# Reading a binding site on a helix-turn-helix protein

A glutamate stands out on this site, an acidic side chain among leucines and aromatic rings. It belongs to the target, an HTH cro/C1-type domain-containing protein from Oceanospirillaceae. All structures and binding outcomes here are computed predictions, and none has been measured.

Target sequence: MLVLDSNAGVGLLIEELYLKPTGMSASEAAELCKLPEDEFNAILRGELPMNHKRALSLSRGFNTHISFFQNYIPKETNE

Starting minibinder, 93 residues: MRPQSPWQKYLNALFEVYEKNGRTLSLEALEEVFRSIPESDLREMVREYGPDKFIELTIQHLAGPNMSEEERRRYYEIFLEALRKRGLIPPSQ

Folding the sequences together gives this model.
Amino acid sequence: MLVLDSNAGVGLLIEELYLKPTGMSASEAAELCKLPEDEFNAILRGELPMNHKRALSLSRGFNTHISFFQNYIPKETNE
Amino acid sequence: MRPQSPWQKYLNALFEVYEKNGRTLSLEALEEVFRSIPESDLREMVREYGPDKFIELTIQHLAGPNMSEEERRRYYEIFLEALRKRGLIPPSQ
């Protein structure tokens, strides 16, 4: 059974479900999502928390429901 | 403008049913989602990842990191049964 923390979990899902199936590079995906490549790569590595701006960018870029990424916004912080 | 991959189509269709049902998913609802996508796409997604990883990634994507362990197990069993009924994994015996 797969159990991942919020930051690592969203990175894994992007890699496995959005990049791998399409053959899209991280650079292409960052451009598609209109995110700085360094920020996108940090999200992939689980180094940045999900927030609303990032969730919006990812959902628009990947043409998916924003809720998929909003599920990973930390609820324990006041950010 | 990129077309949606089979994974993106599947995940979006699944999410729509999940939300429509009040953020729940029954065996019948999941079977309806599977019928709504090309069988060859479903088969390839399950083949490429294996049934366990296919299910785990789907559940994690659908519900996020905060689903209880009991709830995850329940959905895992629903997904296993749906795949069995489609002949994508062996019978439960």

Each trial mutates the incumbent, the best binder so far, and is compared with it.

## Trial 1

Leu57, in the binder's fourth helix, rests against the target's Leu2, Glu16 and Leu17. Would isoleucine in place of Leu57 raise or lower binding?

Prediction: Lower it, most likely. Of those partners, isoleucine keeps only Leu17. Branching nearer the backbone probably limits its reach.

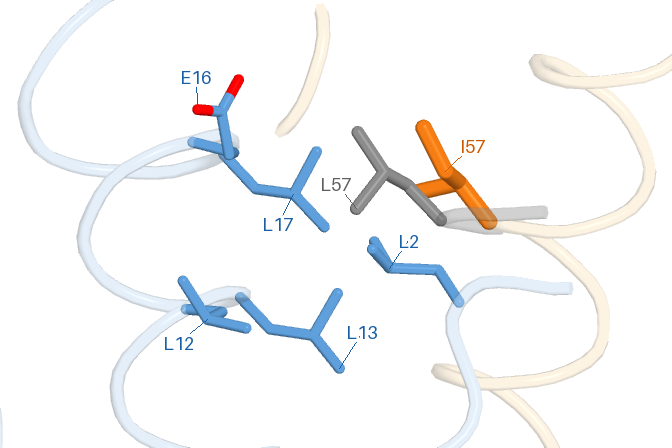
Isoleucine (orange) in place of Leu57 (gray), with target residues in blue, including Leu2, Glu16 and Leu17. Only one of the repeated predictions is pictured each time, with dashes for its possible hydrogen bonds; the text follows the consensus of the predictions, so the two can differ.

## Trial 2

Tyr49, in the binder's third helix, touches the target's Glu16 and hydrogen-bonds to its backbone. Would ordering tryptophan in place of Tyr49 give a better binder?

Prediction: No, a worse one. Tryptophan lies against the target's Glu16 and Lys20, but the hydrogen bond disappears, suggesting that bulk cannot replace a well-placed donor.

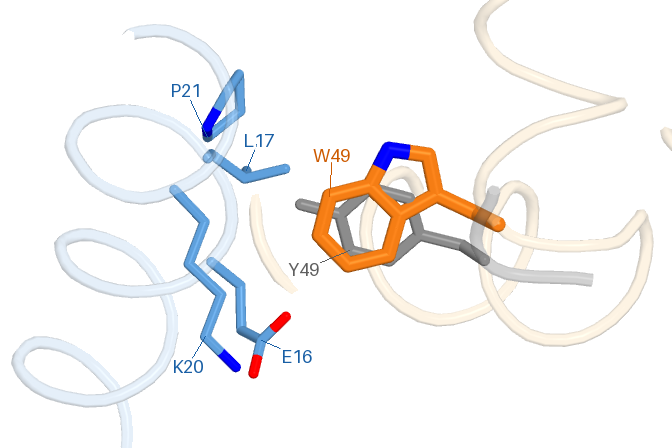
Tryptophan in place of Tyr49, near target Glu16 and Lys20.

## Trial 3

The binder's His61, in helix four, nestles among the target's Leu13, Leu17, Tyr18 and Phe68, hydrogen-bonding to Tyr18. Is methionine in place of His61 positive, negative or null for affinity?

Prediction: Negative, most likely. Methionine keeps the leucines and Phe68 and adds a backbone bond to the target's Asn71, but loses Tyr18. This mostly oily pocket apparently rewards a polar ring.

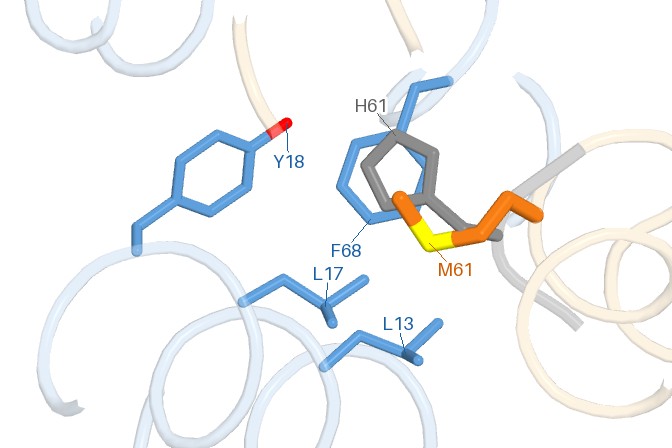
Methionine in place of His61, among target Leu13, Leu17, Tyr18 and Phe68.

## Trial 4

Asn12, in the binder's first helix, hydrogen-bonds to the backbone of the target's Asn63 and touches Thr64 and His65. Is binding lower or higher with glutamine in place of Asn12?

Prediction: Lower. Glutamine only grazes Asn63 and His65. Its extra carbon probably carries the amide out of bonding position.

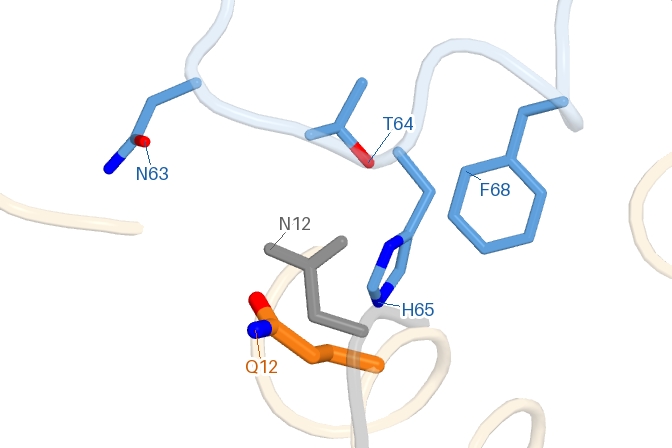
Glutamine in place of Asn12, beside target Asn63, Thr64 and His65.

## Trial 5

Pro65, in a binder loop, leans on the target's Ser6 and Tyr72. Does tryptophan in place of Pro65 strengthen or weaken binding?

Prediction: It weakens it. The complex has no reliable modelled arrangement, so contacts cannot explain this. Lost loop rigidity or added bulk may be responsible.

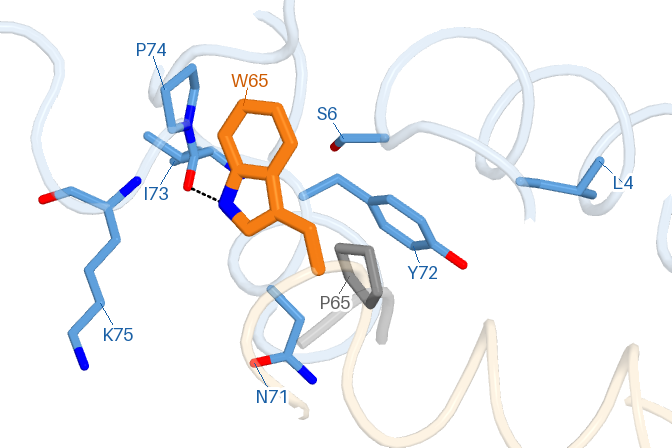
Tryptophan in place of Pro65, near target Ser6 and Tyr72.

## Trial 6

The binder still has Leu57 against the target's Leu2, Glu16 and Leu17. Would glutamate in place of Leu57 raise or lower binding?

Prediction: Lower it sharply, and the binder's placement becomes uncertain. A negative charge among leucines and next to the target's Glu16 would plausibly be both poorly hydrated and repelled.

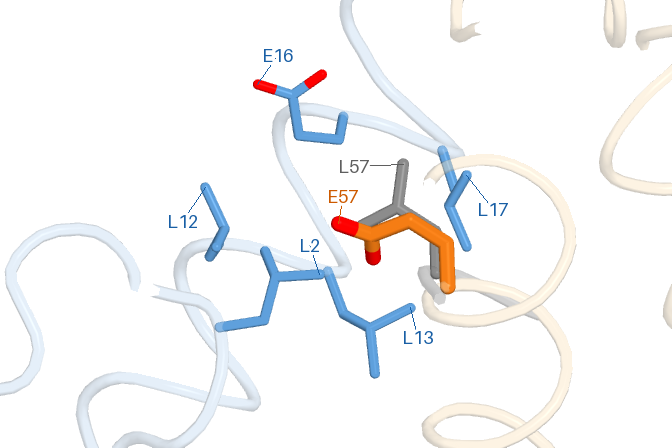
Glutamate in place of Leu57, near target Leu2, Glu16 and Leu17.

## Trial 7

Glu69, in the binder's fifth helix, just brushes the target's Met1. Would ordering glycine in place of Glu69 give a better binder?

Prediction: No, an equivalent one, so the incumbent stays. Glycine makes no lasting target contact, and this peripheral side chain seems to contribute little.

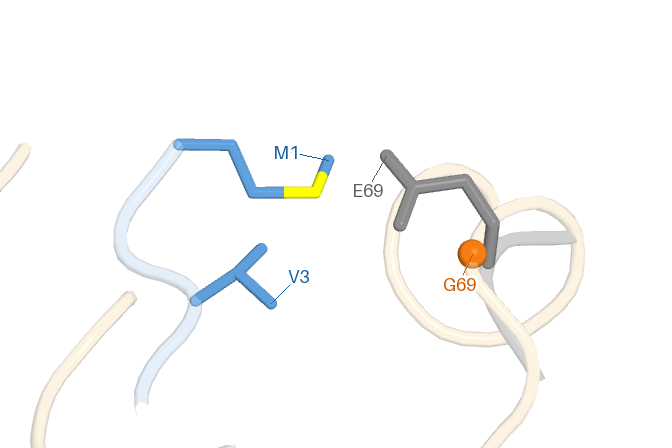
Glycine in place of Glu69, near target Met1 and Val3.

## Trial 8

The binder's Tyr49 bonds to the backbone of the target's Glu16. Lys53, in binder helix four, forms a salt bridge with that glutamate, though it also sits near the target's like-charged Lys20. Are valine in place of Tyr49 and isoleucine in place of Lys53 together positive, negative or null for affinity?

Prediction: Strongly negative, with no dependable docked structure. Stripping Glu16 of polar partners is a likely cause, but the two mutations cannot be judged separately.

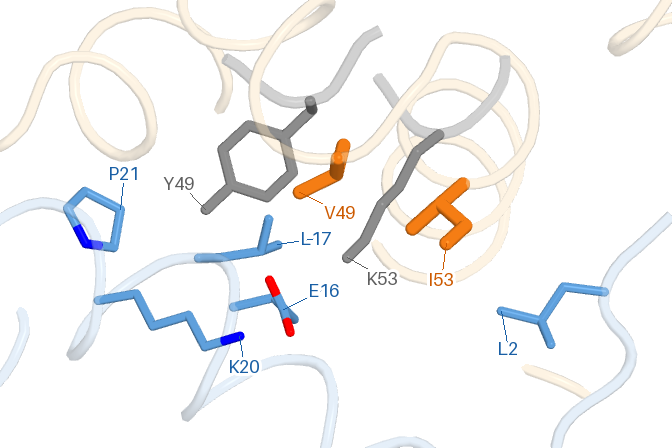
Valine in place of Tyr49 and isoleucine in place of Lys53, near target Glu16 and Lys20.

## Trial 9

The binder's Asn12 bonds to the backbone of the target's Asn63, while Glu48, in binder helix three, has no regular target contact. Is binding lower or higher with histidine in place of Asn12 and methionine in place of Glu48?

Prediction: Lower. Histidine gives up Asn63, bonds to the target's Thr64 and His65 backbone, and touches Phe68. Methionine reaches the target's Pro21. Losing the Asn63 bond may matter, as with glutamine, but either mutation could be responsible.

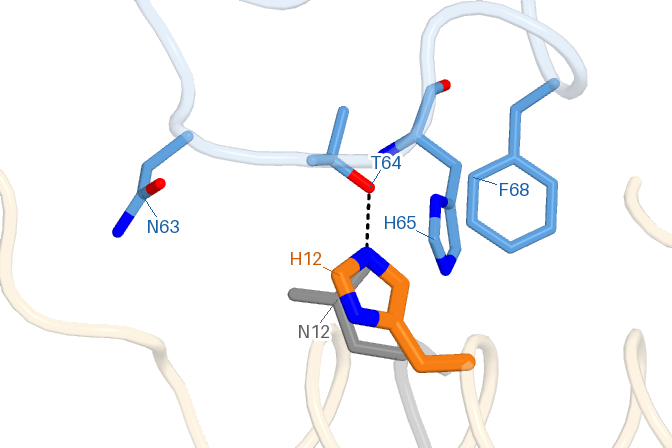
Histidine in place of Asn12, beside target Asn63, Thr64, His65 and Phe68.

## Trial 10

Trp7, in binder helix one, covers the target's Leu17 and Pro21, and Arg72, in helix five, touches the target's Met1. Do aspartate in place of Trp7 and leucine in place of Arg72 strengthen or weaken binding?

Prediction: They weaken it. Leucine retains Met1, while aspartate touches only Pro21. Uncovering the oily Leu17 is a plausible cost, though neither mutation is tested alone.

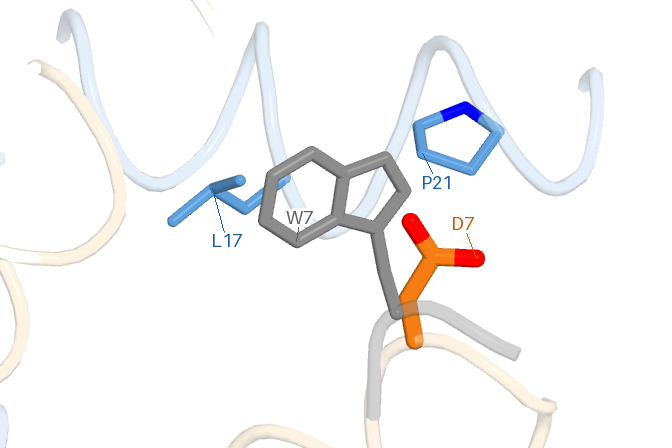
Aspartate in place of Trp7, near target Leu17 and Pro21.

## Trial 11

Phe15, in binder helix one, lies against the target's His65, Ser67 and Phe68. Would methionine in place of Phe15 raise or lower binding?

Prediction: Raise it, most likely, and this becomes the incumbent. Methionine keeps the same partners, while new hydrogen bonds link binder Glu19 to target Ser67, Tyr49 to the target's Glu16 side chain, and the His61 backbone to target Asn71. A flexible side chain may let the helices settle better.

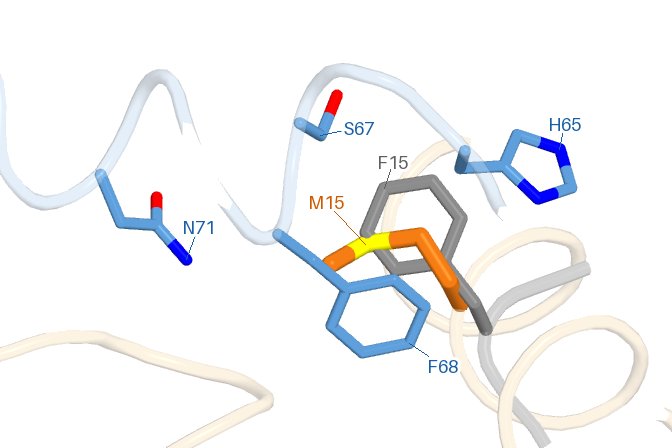
Methionine in place of Phe15, against target His65, Ser67 and Phe68.

## Trial 12

Gly64, in a binder loop, skims the target's Asn71 and Tyr72. Would ordering asparagine in place of Gly64 give a better binder?

Prediction: No, a much worse one. Asparagine bonds to the Asn71 backbone, but binder Trp7 loses target Pro21, Asn12 slips off target His65, and Tyr49 loses its bond to the target's Glu16 backbone. The loop may need glycine's small size or conformational freedom.

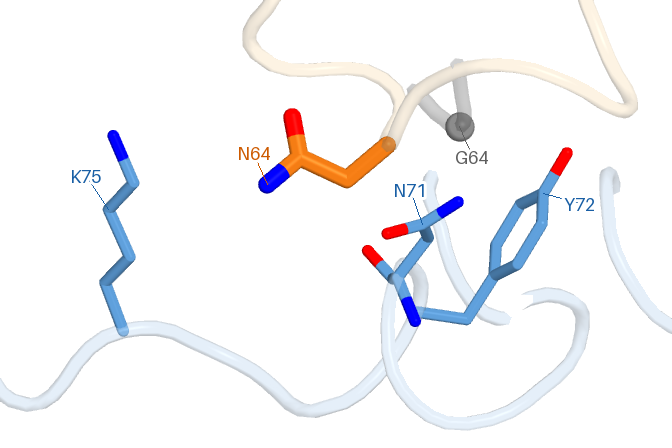
Asparagine in place of Gly64, near target Asn71 and Tyr72.

## Trial 13

In the incumbent, helix one's Leu11 touches the target's Leu17 and Phe68. Is isoleucine in place of Leu11 positive, negative or null for affinity?

Prediction: Strongly negative. Isoleucine holds no consistent target contact, and the salt bridge from binder Lys53 to target Glu16 also goes. The altered shape seems to unsettle the wider interface.

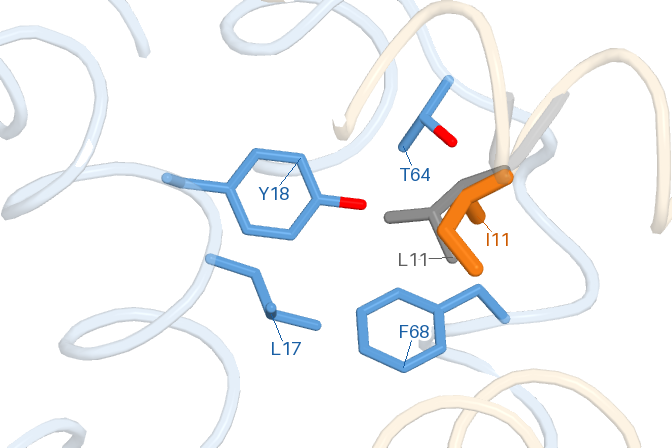
Isoleucine in place of Leu11, near target Leu17 and Phe68.

## Trial 14

The binder's Tyr49 now hydrogen-bonds to both the backbone and side chain of the target's Glu16. Is binding lower or higher with lysine in place of Tyr49?

Prediction: Higher, so lysine joins Met15 in the incumbent. It keeps the backbone bond and forms a salt bridge with Glu16. Combining a donor with a complementary charge probably explains its advantage over tyrosine and tryptophan.

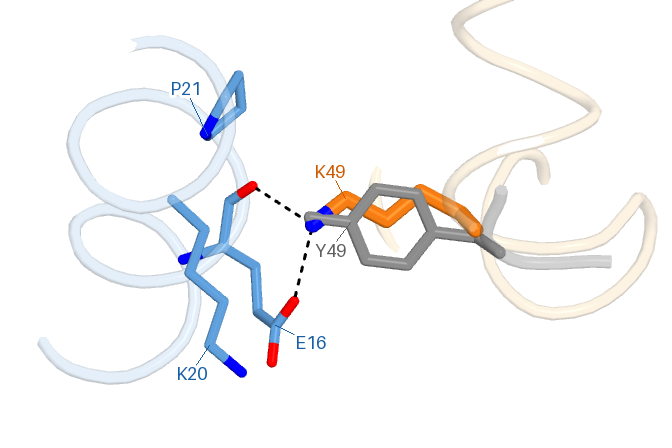
Lysine in place of Tyr49, near target Glu16, Lys20 and Pro21.

## Trial 15

Gln8, early in binder helix one, touches the target's Tyr18 and Thr64 and bonds to the Phe62 backbone. Does proline in place of Gln8 strengthen or weaken binding?

Prediction: It strengthens it, and proline is carried forward. It touches only Thr64, but binder Pro3 meets target Thr22 and binder Leu11 reaches Tyr18. Proline often suits a helix's first turn, so stiffening may outweigh the lost bond.

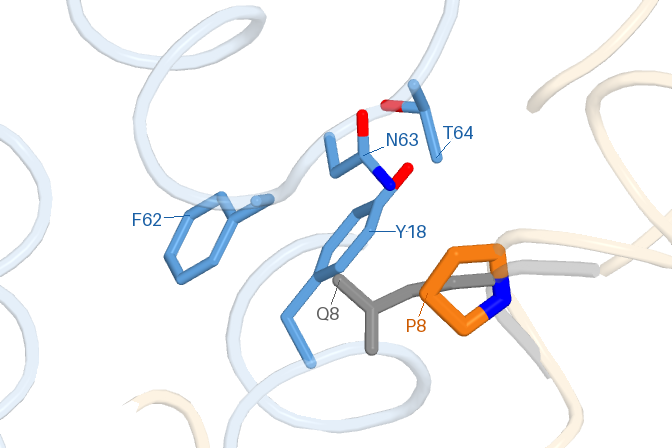
Proline in place of Gln8, near target Tyr18, Phe62 and Thr64.

## Trial 16

Gln60, in binder helix four, touches the target's Leu13 and bonds through its backbone to Tyr72. Leu83, in helix five, makes no sustained target contact. Would alanine in place of Gln60 and methionine in place of Leu83 raise or lower binding?

Prediction: Raise it, most likely, and both enter the incumbent. Alanine preserves glutamine's contacts, methionine stays off the interface, and binder Leu62 gains the target's Phe68. Alanine may stabilize the helix, but neither mutation can claim the credit alone.

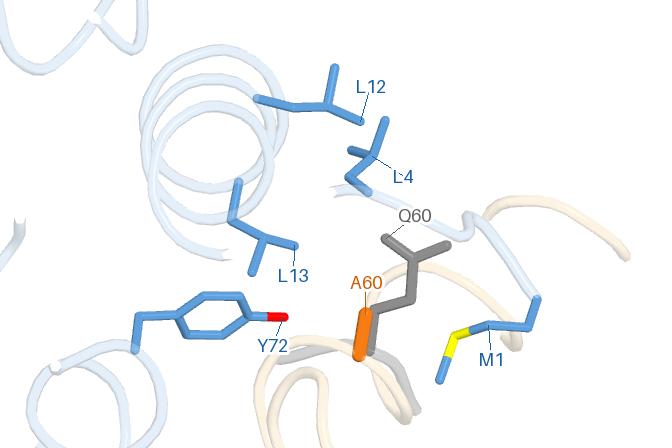
Alanine in place of Gln60, near target Leu13 and Tyr72.

## Trial 17

The binder's Leu11 now rests on the target's Phe68, while Ile59, in helix four, has no stable target contact. Would ordering phenylalanine in place of both Leu11 and Ile59 give a better binder?

Prediction: No, a much worse one. Phe11 touches the target's Leu17 and Phe68, Phe59 stays clear of the target, and binder Leu62 loses Phe68. Either ring might crowd the binder's packing, and the contacts do not settle which.

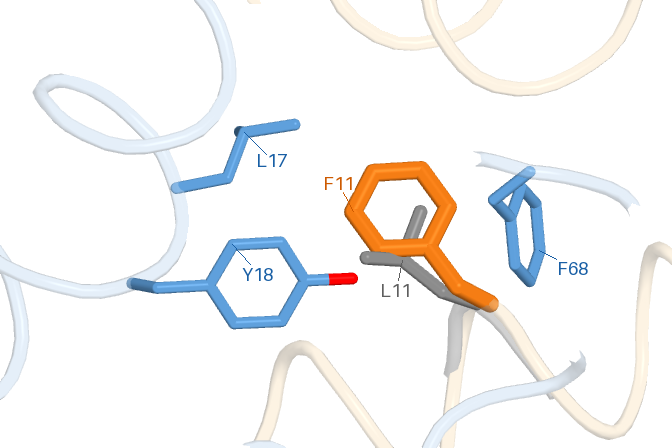
Phenylalanine in place of Leu11, near target Leu17, Tyr18 and Phe68.

## What this target wants

The best design comes from trial 16 and carries Pro8, Met15, Lys49, Ala60 and Met83. It is predicted to bind far better than the start, with a confidently modelled interface.

Final sequence: MRPQSPWPKYLNALMEVYEKNGRTLSLEALEEVFRSIPESDLREMVREKGPDKFIELTIAHLAGPNMSEEERRRYYEIFLEAMRKRGLIPPSQ

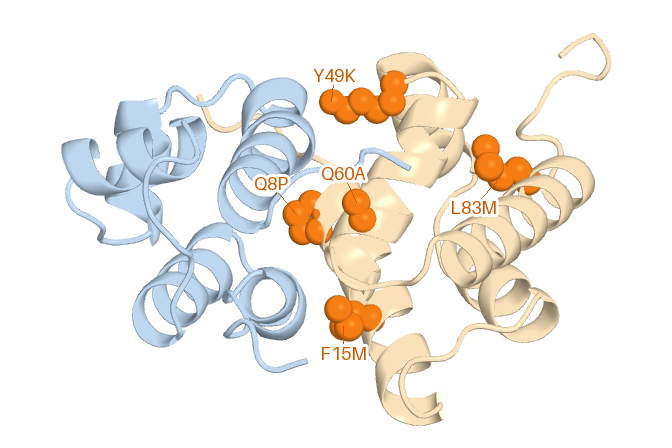
The final complex, with the target pale blue, the binder pale orange and side chains differing from the start as orange spheres.

The predictions favor closely fitted cover for the target's Leu13, Leu17 and Phe68, supplied by binder Trp7, Leu11, Leu57 and His61, whose polar ring also bonds to target Tyr18. They favor lysines at binder positions 49 and 53 facing the target's Glu16. Along the target's stretch from Asn63 to Phe68, they prefer a short amide at binder position 12 and flexible methionine at 15. Proline suits position 8, and alanine appears sufficient at 60, where the hydrogen bond uses the backbone.

The predictions discourage isoleucine at binder positions 11 and 57, negative charge at 57, removing the polar partners of the target's Glu16, and enlarging the binder's Gly64 or Pro65. A new contact can accompany weaker predicted binding, so judge each mutation by what the whole interface keeps.